A phenylalanine near the end of a helix, flanked by a glutamine and a glutamate, stood out at the site we are looking at. It belonged to the PIN domain nuclease of a Pseudomonadota toxin-antitoxin system, and our binder was an antibody Fv. Every structure and verdict here came from prediction, with no affinity measured.

The target: MRLLLDTHCFLWLNGQPEKLGAVSLNACRNPENPLFLSLISLWEIQIKHQLGKLDLKVPWQQMLNVQQAQNDLRILPVSLTHIVQLGQLPMHHGDPFDRMLIAQAQFEGMALVTADAAMGPYDVEVIW

The starting Fv: VH: EVQLVESGGGVVQPGRSLRLSCAASGFTFSSYYMHWVRQAPGKGPEWVAVIGGNVPFTHSADSVKGRFTISRDNSFNTLYLQMNSLGPEDTAVYYCARPKVPSRKSGSPNHLAFWGQGTLVTVSS VL: QSVLTQPPSVSGAPGQRVTISCTGSSSNIGAGEYVHWYQQLPGRAPKLLIFDNKKRPSGVPDRFSGSKSGTSASLAITGLQTEDEAYYYCQSRDMSLDVLVFGGGTKVTVL

Modelled complex:
């Protein structure tokens, strides 16, 4: 099953894996499940770090390198089809980062790894 | 039951044009991405183009880019392929195809769950 | 030249197991993209046999199974039957170009 990490789950996987539930952590570490991180999550991390809203103990580039080595983490770019999918998404909440991740997961046939209950109204498979 | 019926194939000379049609029934046509796929004699399938349901999105293979145009008319449940500047390399059976799930549901539109019977296009002098 | 590489033919006796390989690259199967399989009987359109690496559509017998590892995928047919004599194609997607890519096909012959 192809997995798409939300932003917080990526950060937890790197530094605080105990904050992932057993189900989500086991899924992320299973080599049968290709693991993805969206460029949108890296953009969110960069913004929040520069605003002082996210404290990074190591650069996110290093976090990415570690996960690529340990879990074969792949980067999911943003495509035109993801933006088209976003335009079809119901307006259940307003977070633009979350909405793009949902659209990407829908189009790509990925399960979204997230603890966020705001994902519940959307037609997307959630792992938690 | 999902049905896809292609028409408009035939024998044409190099450099000519042809328009294929695909009549769709048994599903909400406007909710689905639709594809054209071709298969040359004795060869594997080759993807040609895709079009979105209710959105003006199209994408096509490099081998046909600029020569072929995919379009649809949702009021007549019909998919089209306009083929210009045809050459011998375009000789194939042309299929229309549909993904398993509609575009707004979770599920990749990148597998082809339903295929028509195909229409033969032969480009020869 | 097909983007995905398949053997041109495989054969087996009734009741035996055959496997069909499908080899891609880092831009498709190796990028973590799904692999799909199609069966094409003579004179017919392809029919979806396996999707998303190993899922079977309704009506496909469980003697058909798919697997994926690294840059390659495999279709297995157990309990080979005469009606399984057909061409089989694998399909994936180039994730960067957003194009569907197919194998050249494998003829399964039942001896």
């Amino acid at each position: 099953m192809r997995l798409l990490l939300d932003t917080h789950c990526f950060l937890w996987l790197n530094g605080q894996p105990e904050k992932l539930g057993a189900v989500s952590l086991n899924a992320c570490r299973n080599p049968e499940n290709p693991l993805f991180l969206s460029l949108i999550s890296l953009w969110e991390i960069q913004i929040k770090h520069q605003l002082g809203k996210l404290d990074l103990k190591v650069p996110w580039q290093q976090m990415l390198n570690v996960q690529q080595a340990q879990n074969d983490l792949r980067i999911l770019p943003v495509s035109l089809t993801h933006i088209v999918q976003l335009g079809q998404l119901p307006m259940h909440h307003g977070d633009p980062f979350d909405r793009m991740l949902i659209a990407q997961a829908q189009f790509e046939g990925m399960a979204l790894v997230t603890a966020d209950a705001a994902m519940g109204p959307y037609d997307v498979e959630v792992i938690w | 039951e999902v049905q896809l019926v292609e028409s408009g194939g035939g024998v044409v000379q190099p450099g000519r044009s042809l328009r294929l049609s695909c009549a769709a029934s048994g599903f909400t046509f406007s909710s689905y991405y639709m594809h054209w796929v071709r298969q040359a004699p004795g060869k594997g399938p080759e993807w040609v183009a895709v079009i979105g349901g209710n959105v003006p999105f199209t994408h096509s293979a490099d081998s046909v880019k600029g020569r072929f145009t995919i379009s649809r008319d949702n009021s007549f449940n019909t998919l089209y392929l306009q083929m210009n500047s045809l050459g011998p390399e375009d000789t194939a059976v042309y299929y229309c195809a549909r993904p398993k799930v509609p575009s707004r549901k979770s599920g990749s539109p990148n597998h082809l769950a339903f295929w028509g019977q195909g229409t033969l296009v032969t480009v020869s002098s | 030249q097909s983007v995905l590489t398949q053997p041109p033919s495989v054969s087996g006796a009734p009741g035996q197991r055959v496997t069909i390989s499908c080899t891609g690259s880092s831009s498709n199967i190796g990028a973590g993209e799904y692999v799909h399989w199609y069966q094409q009987l003579p004179g017919r359109a392809p029919k979806l046999l396996i999707f998303d690496n190993k899922k079977r559509p309704s009506g496909v017998p469980d003697r058909f199974s798919g697997s994926k590892s690294g840059t390659s995928a495999s279709l297995a047919i157990t309990g080979l039957q005469t009606e399984d004599e057909a061409y089989y194609y694998c399909q994936s997607r180039d994730m960067s170009l957003d194009v569907l890519v197919f194998g050249g096909g494998t003829k399964v012959t039942v001896l």

Numbering runs sequentially along each chain, with antibody residues marked VH or VL. Each mutant was built on the best design so far, the template, and compared with it.

## Mutant 1: two glycines

We began with VH Gly107 to Asn and VL Gly30 to Asn, and the modelled interface deteriorated. VH Gly107, in CDR-H3, had made a backbone hydrogen bond with target Gln106, while VL Gly30 only grazed target Arg74. No reliable pose emerged, so I can only suggest that the loop needed glycine's flexibility.

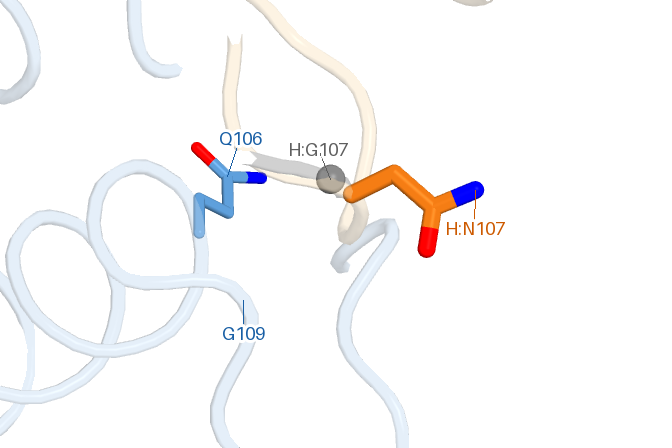
VH Gly107 to Asn beside target Gln106 and Gly109, with the old side chain gray, the new orange and the target blue. Here and below, any dashes link polar atoms that lie close in one sampled model; the discussion ignores those that don't recur across predictions.

## Mutant 2: CDR-H2 and CDR-H3

Next came VH Gly52 to Tyr, Lys105 to Arg and Ser106 to Trp. The modelled interface improved, giving a new template.

VH Ser106 had touched only target Asp123. Tryptophan spread across target Met1, Gln106, Gly109, Met110 and Asp123 through Glu125, and hydrogen-bonded to the backbone of Ala105 and Met110. VH Arg105 gained a salt bridge to target Asp123, and VH Tyr52 met target Val84. The broad indole ring probably mattered most, though it was never tested alone.

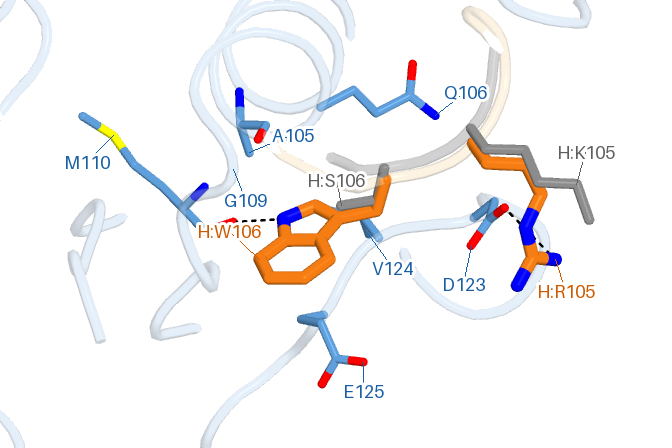
VH Ser106 to Trp and Lys105 to Arg, with target Ala105, Met110 and Asp123.

## Mutant 3: shorter side chains

With VH Ser103 to Ala, Arg104 to Ala and His111 to Asn, the modelled interface held level, and the template stayed. VH Ala103 gave up serine's hydrogen bond to target Gln88 but kept the backbone bond to Gln85. VH Ala104 gained a backbone bond to target Gln106, and VH 111 made no lasting contact either way. The old side chains seemed dispensable.

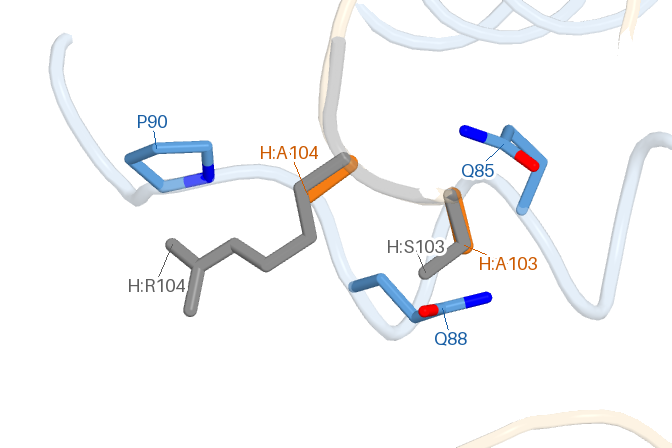
VH Arg104 to Ala and Ser103 to Ala near target Gln85 and Gln88.

## Mutant 4: the CDR-H3 proline

VH Ser103 to Ala returned with VH Pro109 to Lys. This mutant was more likely to bind, by the model, and became the template. Proline had simply rested on target Phe107. Lysine kept that contact and hydrogen-bonded to the backbone of target Gln106 and Phe107. Proline lacks a backbone NH to donate, so I suspect the lysine helped, especially as VH Ala103 had featured in a neutral mutant.

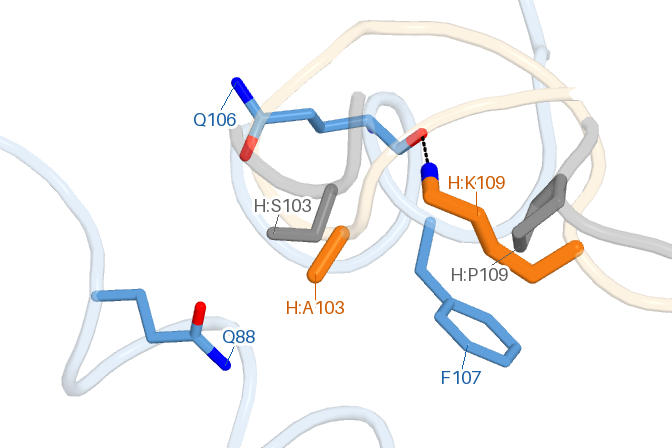
VH Pro109 to Lys and Ser103 to Ala, with target Gln88, Gln106 and Phe107.

## Mutant 5: revisiting an arginine

VH Asn54 to His, Thr58 to Gly and Arg104 to Ala together improved the modelled interface, and all were carried forward. Neither CDR-H2 position touched the target steadily, before or after. VH Ala104 lost arginine's contacts with target Gln88, keeping only the backbone bond to Gln106. The contacts did not explain this gain.

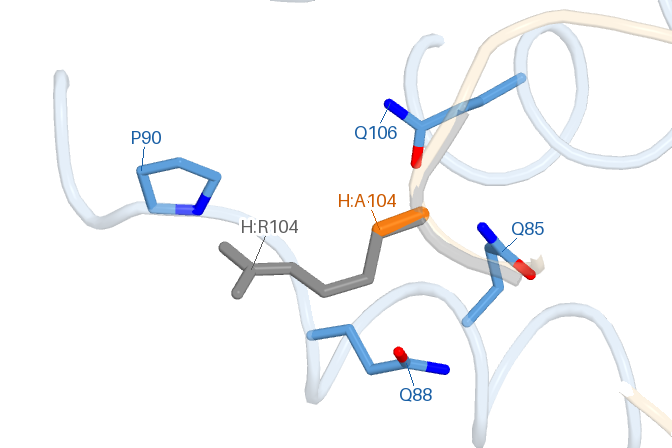
VH Arg104 to Ala near target Gln88 and Gln106.

## Mutant 6: along CDR-H3

After VH Ala103 to Pro and Ser108 to Leu, the modelled interface deteriorated sharply, with no dependable pose. Proline may have disrupted the backbone bond from VH 103 to target Gln85. Alternatively, leucine may have crowded target Phe107 through Gly109, which serine had only brushed.

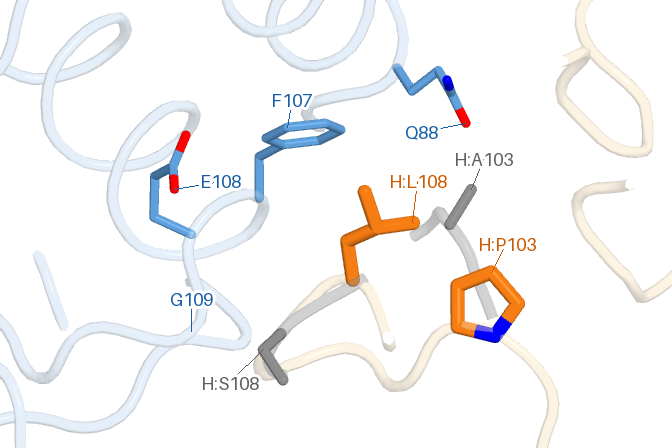
VH Ser108 to Leu and Ala103 to Pro, with target Gln88, Phe107 and Glu108.

## Mutant 7: aspartates and a serine

VH Tyr52 to Asp, Gly107 to Ser and Asn110 to Asp made binding much less likely, by the model. No pose could be trusted, but consider what had been there. VH Tyr52 had covered target Thr81 and Val84 and hydrogen-bonded to Thr81, a job ill-suited to a short acid. VH Gly107 had bonded to target Gln106, and VH Asp110 possibly repelled nearby target Glu108.

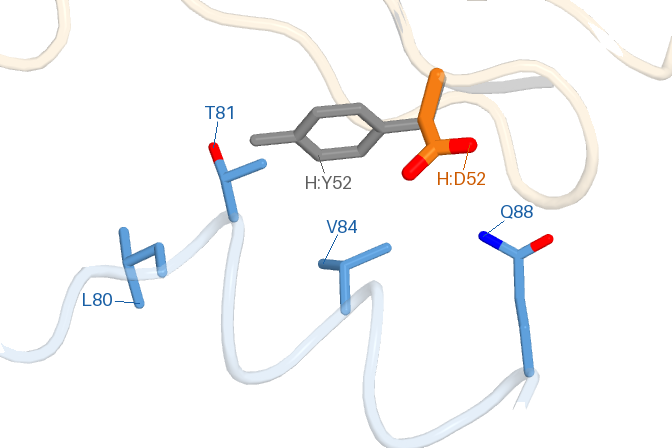
VH Tyr52 to Asp, laid onto the template's pose, with target Thr81 and Val84.

## Mutant 8: both third loops

Here we had VH Lys109 to Met, VL Met95 to Tyr and VL Asp98 to His. The modelled interface deteriorated badly. VL Tyr95 kept target Phe36 and added Pro77 and a bond to the Ile75 backbone. But VH Met109, lacking lysine's amine, lost the bond to target Gln106, and VL His98 lost the one to target Thr81. Extra packing apparently could not replace them.

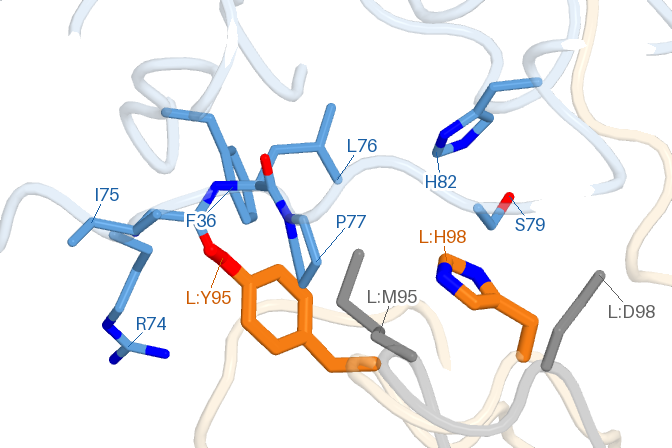
VL Met95 to Tyr and Asp98 to His, with target Phe36, Ile75, Pro77 and Ser79.

## Mutant 9: added bulk

The mutant carrying VH Ala104 to Val, VL Gly30 to Tyr and VL Met95 to Phe was far less likely to bind, by the model. VH Val104 added contact with target Gln88, VL Tyr30 hardly engaged, and VL Phe95 traded target Phe36 for Leu76 and Pro77. The salt bridge from VL Glu33 to target Arg2 disappeared, perhaps because the rings displaced the light chain.

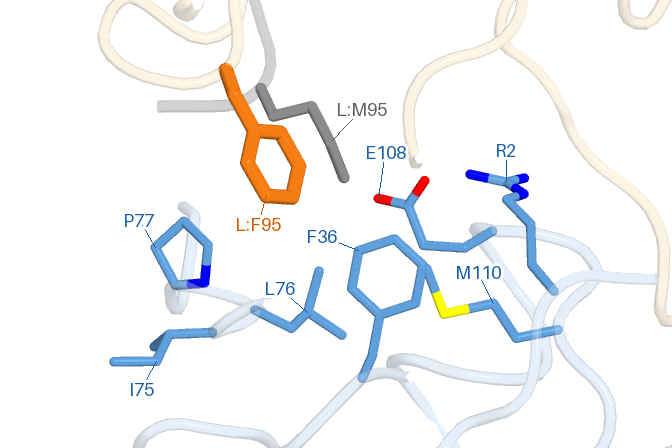
VL Met95 to Phe among target Phe36, Leu76 and Pro77.

## Mutant 10: like for like

VH Phe57 to Leu and VL Arg93 to Lys left the modelled interface about the same, so the template stood. Lysine preserved the salt bridge to target Glu108, suggesting that charge was what counted. Leucine gave up most of the packing on target Leu80 and Val84, possibly offset by new contacts, including VH Asn110 with target Glu108.

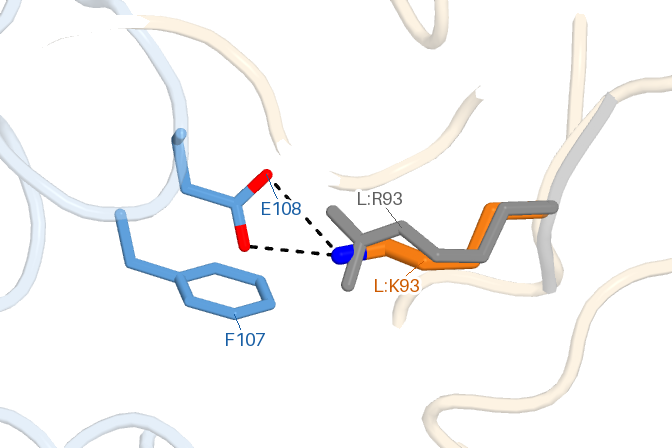
VL Arg93 to Lys beside target Phe107 and Glu108.

## Mutant 11: flexible side chains

With VH Tyr52 to Gln, Trp106 to Met and Asn110 to Met, the modelled interface deteriorated severely, and no convincing pose remained. The aromatics had covered separate patches, around target Val84 and Met110. Narrow, flexible chains probably could not replace those flat surfaces, although the blame could not be divided.

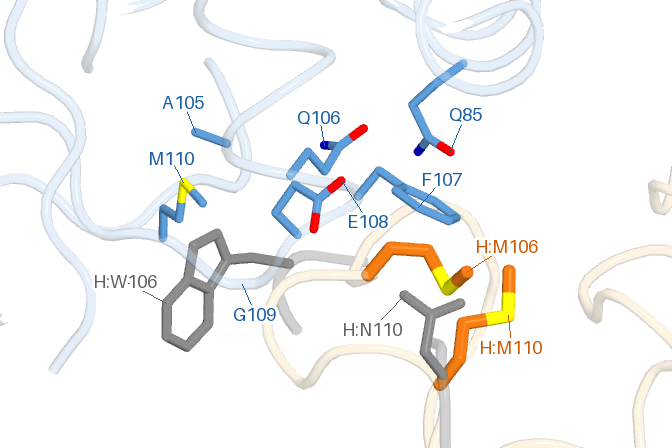
VH Trp106 to Met and Asn110 to Met, laid onto the template's pose, with target Ala105 through Met110.

## Mutant 12: CDR-L1

VL Gly30 to Ser, Ala31 to Pro and Gly32 to Arg lowered the modelled likelihood of binding. All had been marginal contacts, and the first two now drifted clear. VL Arg32 reached target Pro34 and Phe36 and formed a salt bridge with Asp72, but sat close to Arg74. That repulsion, or a stiffer loop, may have outweighed the gain.

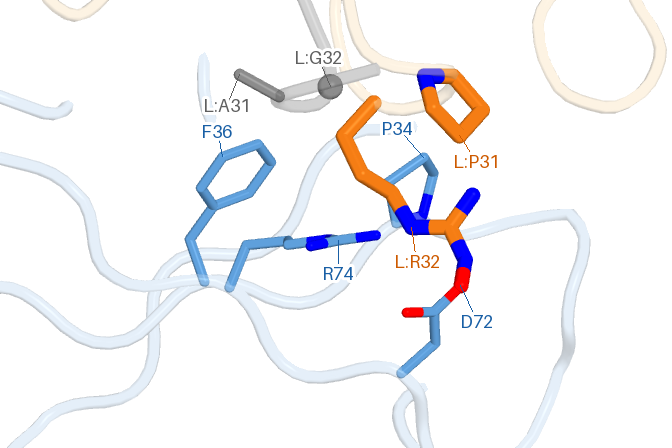
VL Gly32 to Arg and Ala31 to Pro, with target Phe36, Asp72 and Arg74.

## Mutant 13: tyrosines and a leucine

The modelled interface deteriorated with VH Phe57 to Leu, VH Ser108 to Tyr and VL Met95 to Tyr. VL Tyr95 reached beyond target Phe36 to Arg74, Leu76 and Pro77, but neither new VH residue held a contact. The heavy chain also lost hydrogen bonds to target Thr81 and Gln85, plausibly the greater cost.

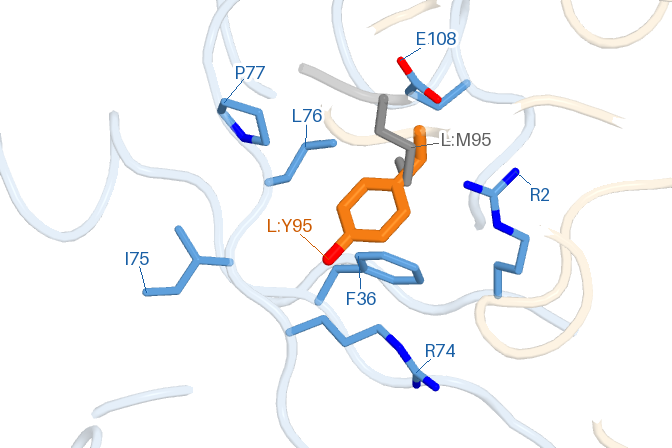
VL Met95 to Tyr with target Phe36, Arg74, Leu76 and Pro77.

## Mutant 14: moving a charge

VH Arg105 to Ile, VL Gly30 to Ala and VL Tyr34 to Arg gave a mutant less likely to bind, by the model. Isoleucine forfeited the salt bridge to target Asp123. VL Arg34 bonded to the target Gly109 backbone but put positive charge against target Arg2, where tyrosine had packed. Both looked electrostatically costly, while VL Ala30 still only skimmed target Arg74.

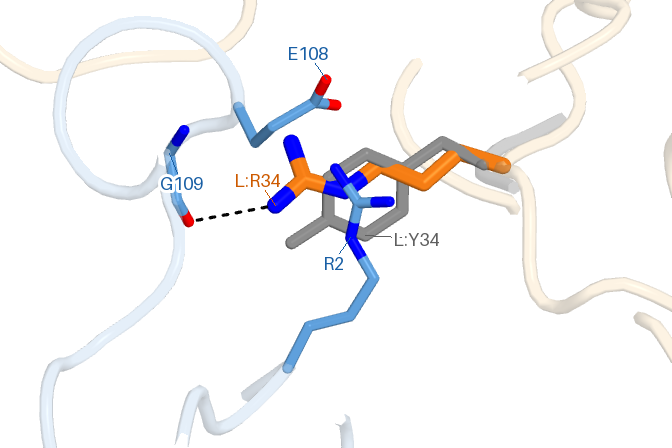
VL Tyr34 to Arg with target Arg2, Glu108 and Gly109.

## Mutant 15: another ring

For VH Trp106 to Phe, VH Ser108 to Arg and VL Ser96 to Asp, the modelled interface deteriorated steeply. Phenylalanine, smaller and without the indole NH, lost target Met1 and Gln106 and the bonds to Ala105 and Met110. VH Arg108 approached target Arg2, so repulsion may have contributed too. VL 96 stayed peripheral.

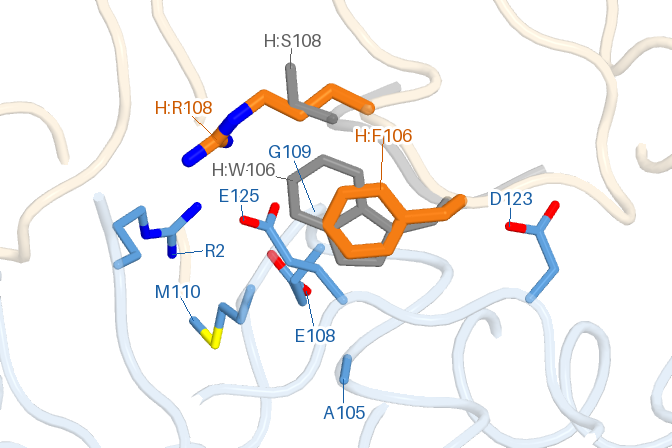
VH Trp106 to Phe and Ser108 to Arg, with target Arg2, Ala105 and Met110.

## Mutant 16: across three loops

VH Phe57 to Ile, VH Ala103 to Asn and VL Glu33 to Gln left binding far less likely, by the model. With no credible pose, the cause stayed uncertain. Glutamine could not have kept the salt bridge to target Arg2, and the VH changes may have disturbed contacts with target Leu80, Val84 and Gln85.

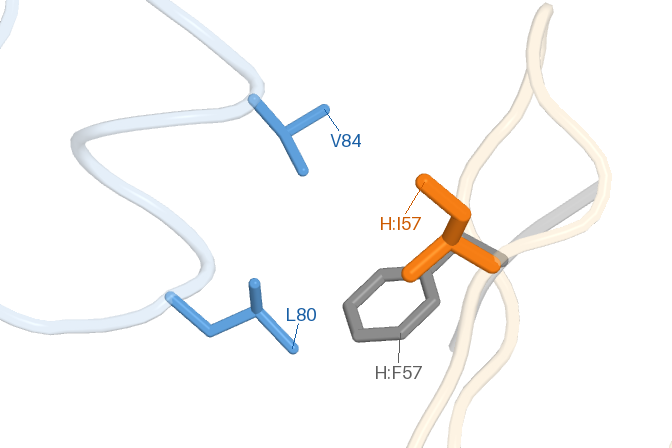
VH Phe57 to Ile beside target Leu80 and Val84.

## What the target wanted

The best design was mutant 5, whose modelled interface was confident and far better than the start's. It carried VH Tyr52, His54, Gly58, Ala103, Ala104, Arg105, Trp106 and Lys109, with VL unchanged.

Its sequence: VH: EVQLVESGGGVVQPGRSLRLSCAASGFTFSSYYMHWVRQAPGKGPEWVAVIYGHVPFGHSADSVKGRFTISRDNSFNTLYLQMNSLGPEDTAVYYCARPKVPAARWGSKNHLAFWGQGTLVTVSS VL: QSVLTQPPSVSGAPGQRVTISCTGSSSNIGAGEYVHWYQQLPGRAPKLLIFDNKKRPSGVPDRFSGSKSGTSASLAITGLQTEDEAYYYCQSRDMSLDVLVFGGGTKVTVL

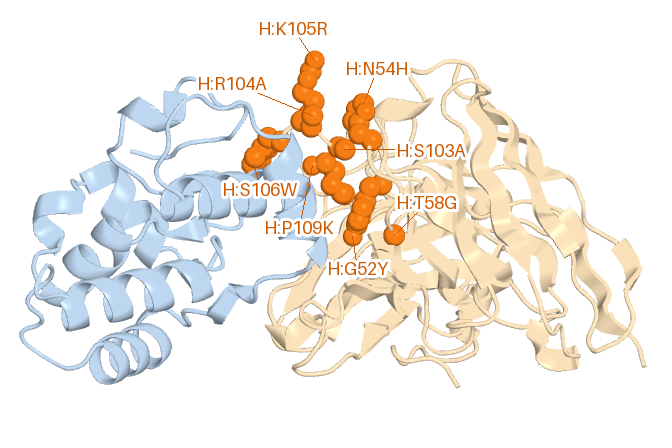
The final complex, target pale blue and binder pale orange, with side chains differing from the start as orange spheres.

Remember that changes came in groups, so each lesson is an inference. The predictions favored tryptophan at VH 106, against the target's Met110 patch, and tyrosine at VH 52, over target Thr81 and Val84. They favored small residues at VH 103 and 104, glycine at VH 107, and lysine at VH 109 for the target's Gln106 backbone and Phe107.

They also favored matched charges: VH Arg105 with target Asp123, VL Glu33 with target Arg2, and arginine or lysine at VL 93 with target Glu108. The things to avoid, by the model, were bulk at VH 108, aromatics at VL 95, positive charge near target Arg2 or Arg74, and extra packing bought at the expense of existing hydrogen bonds.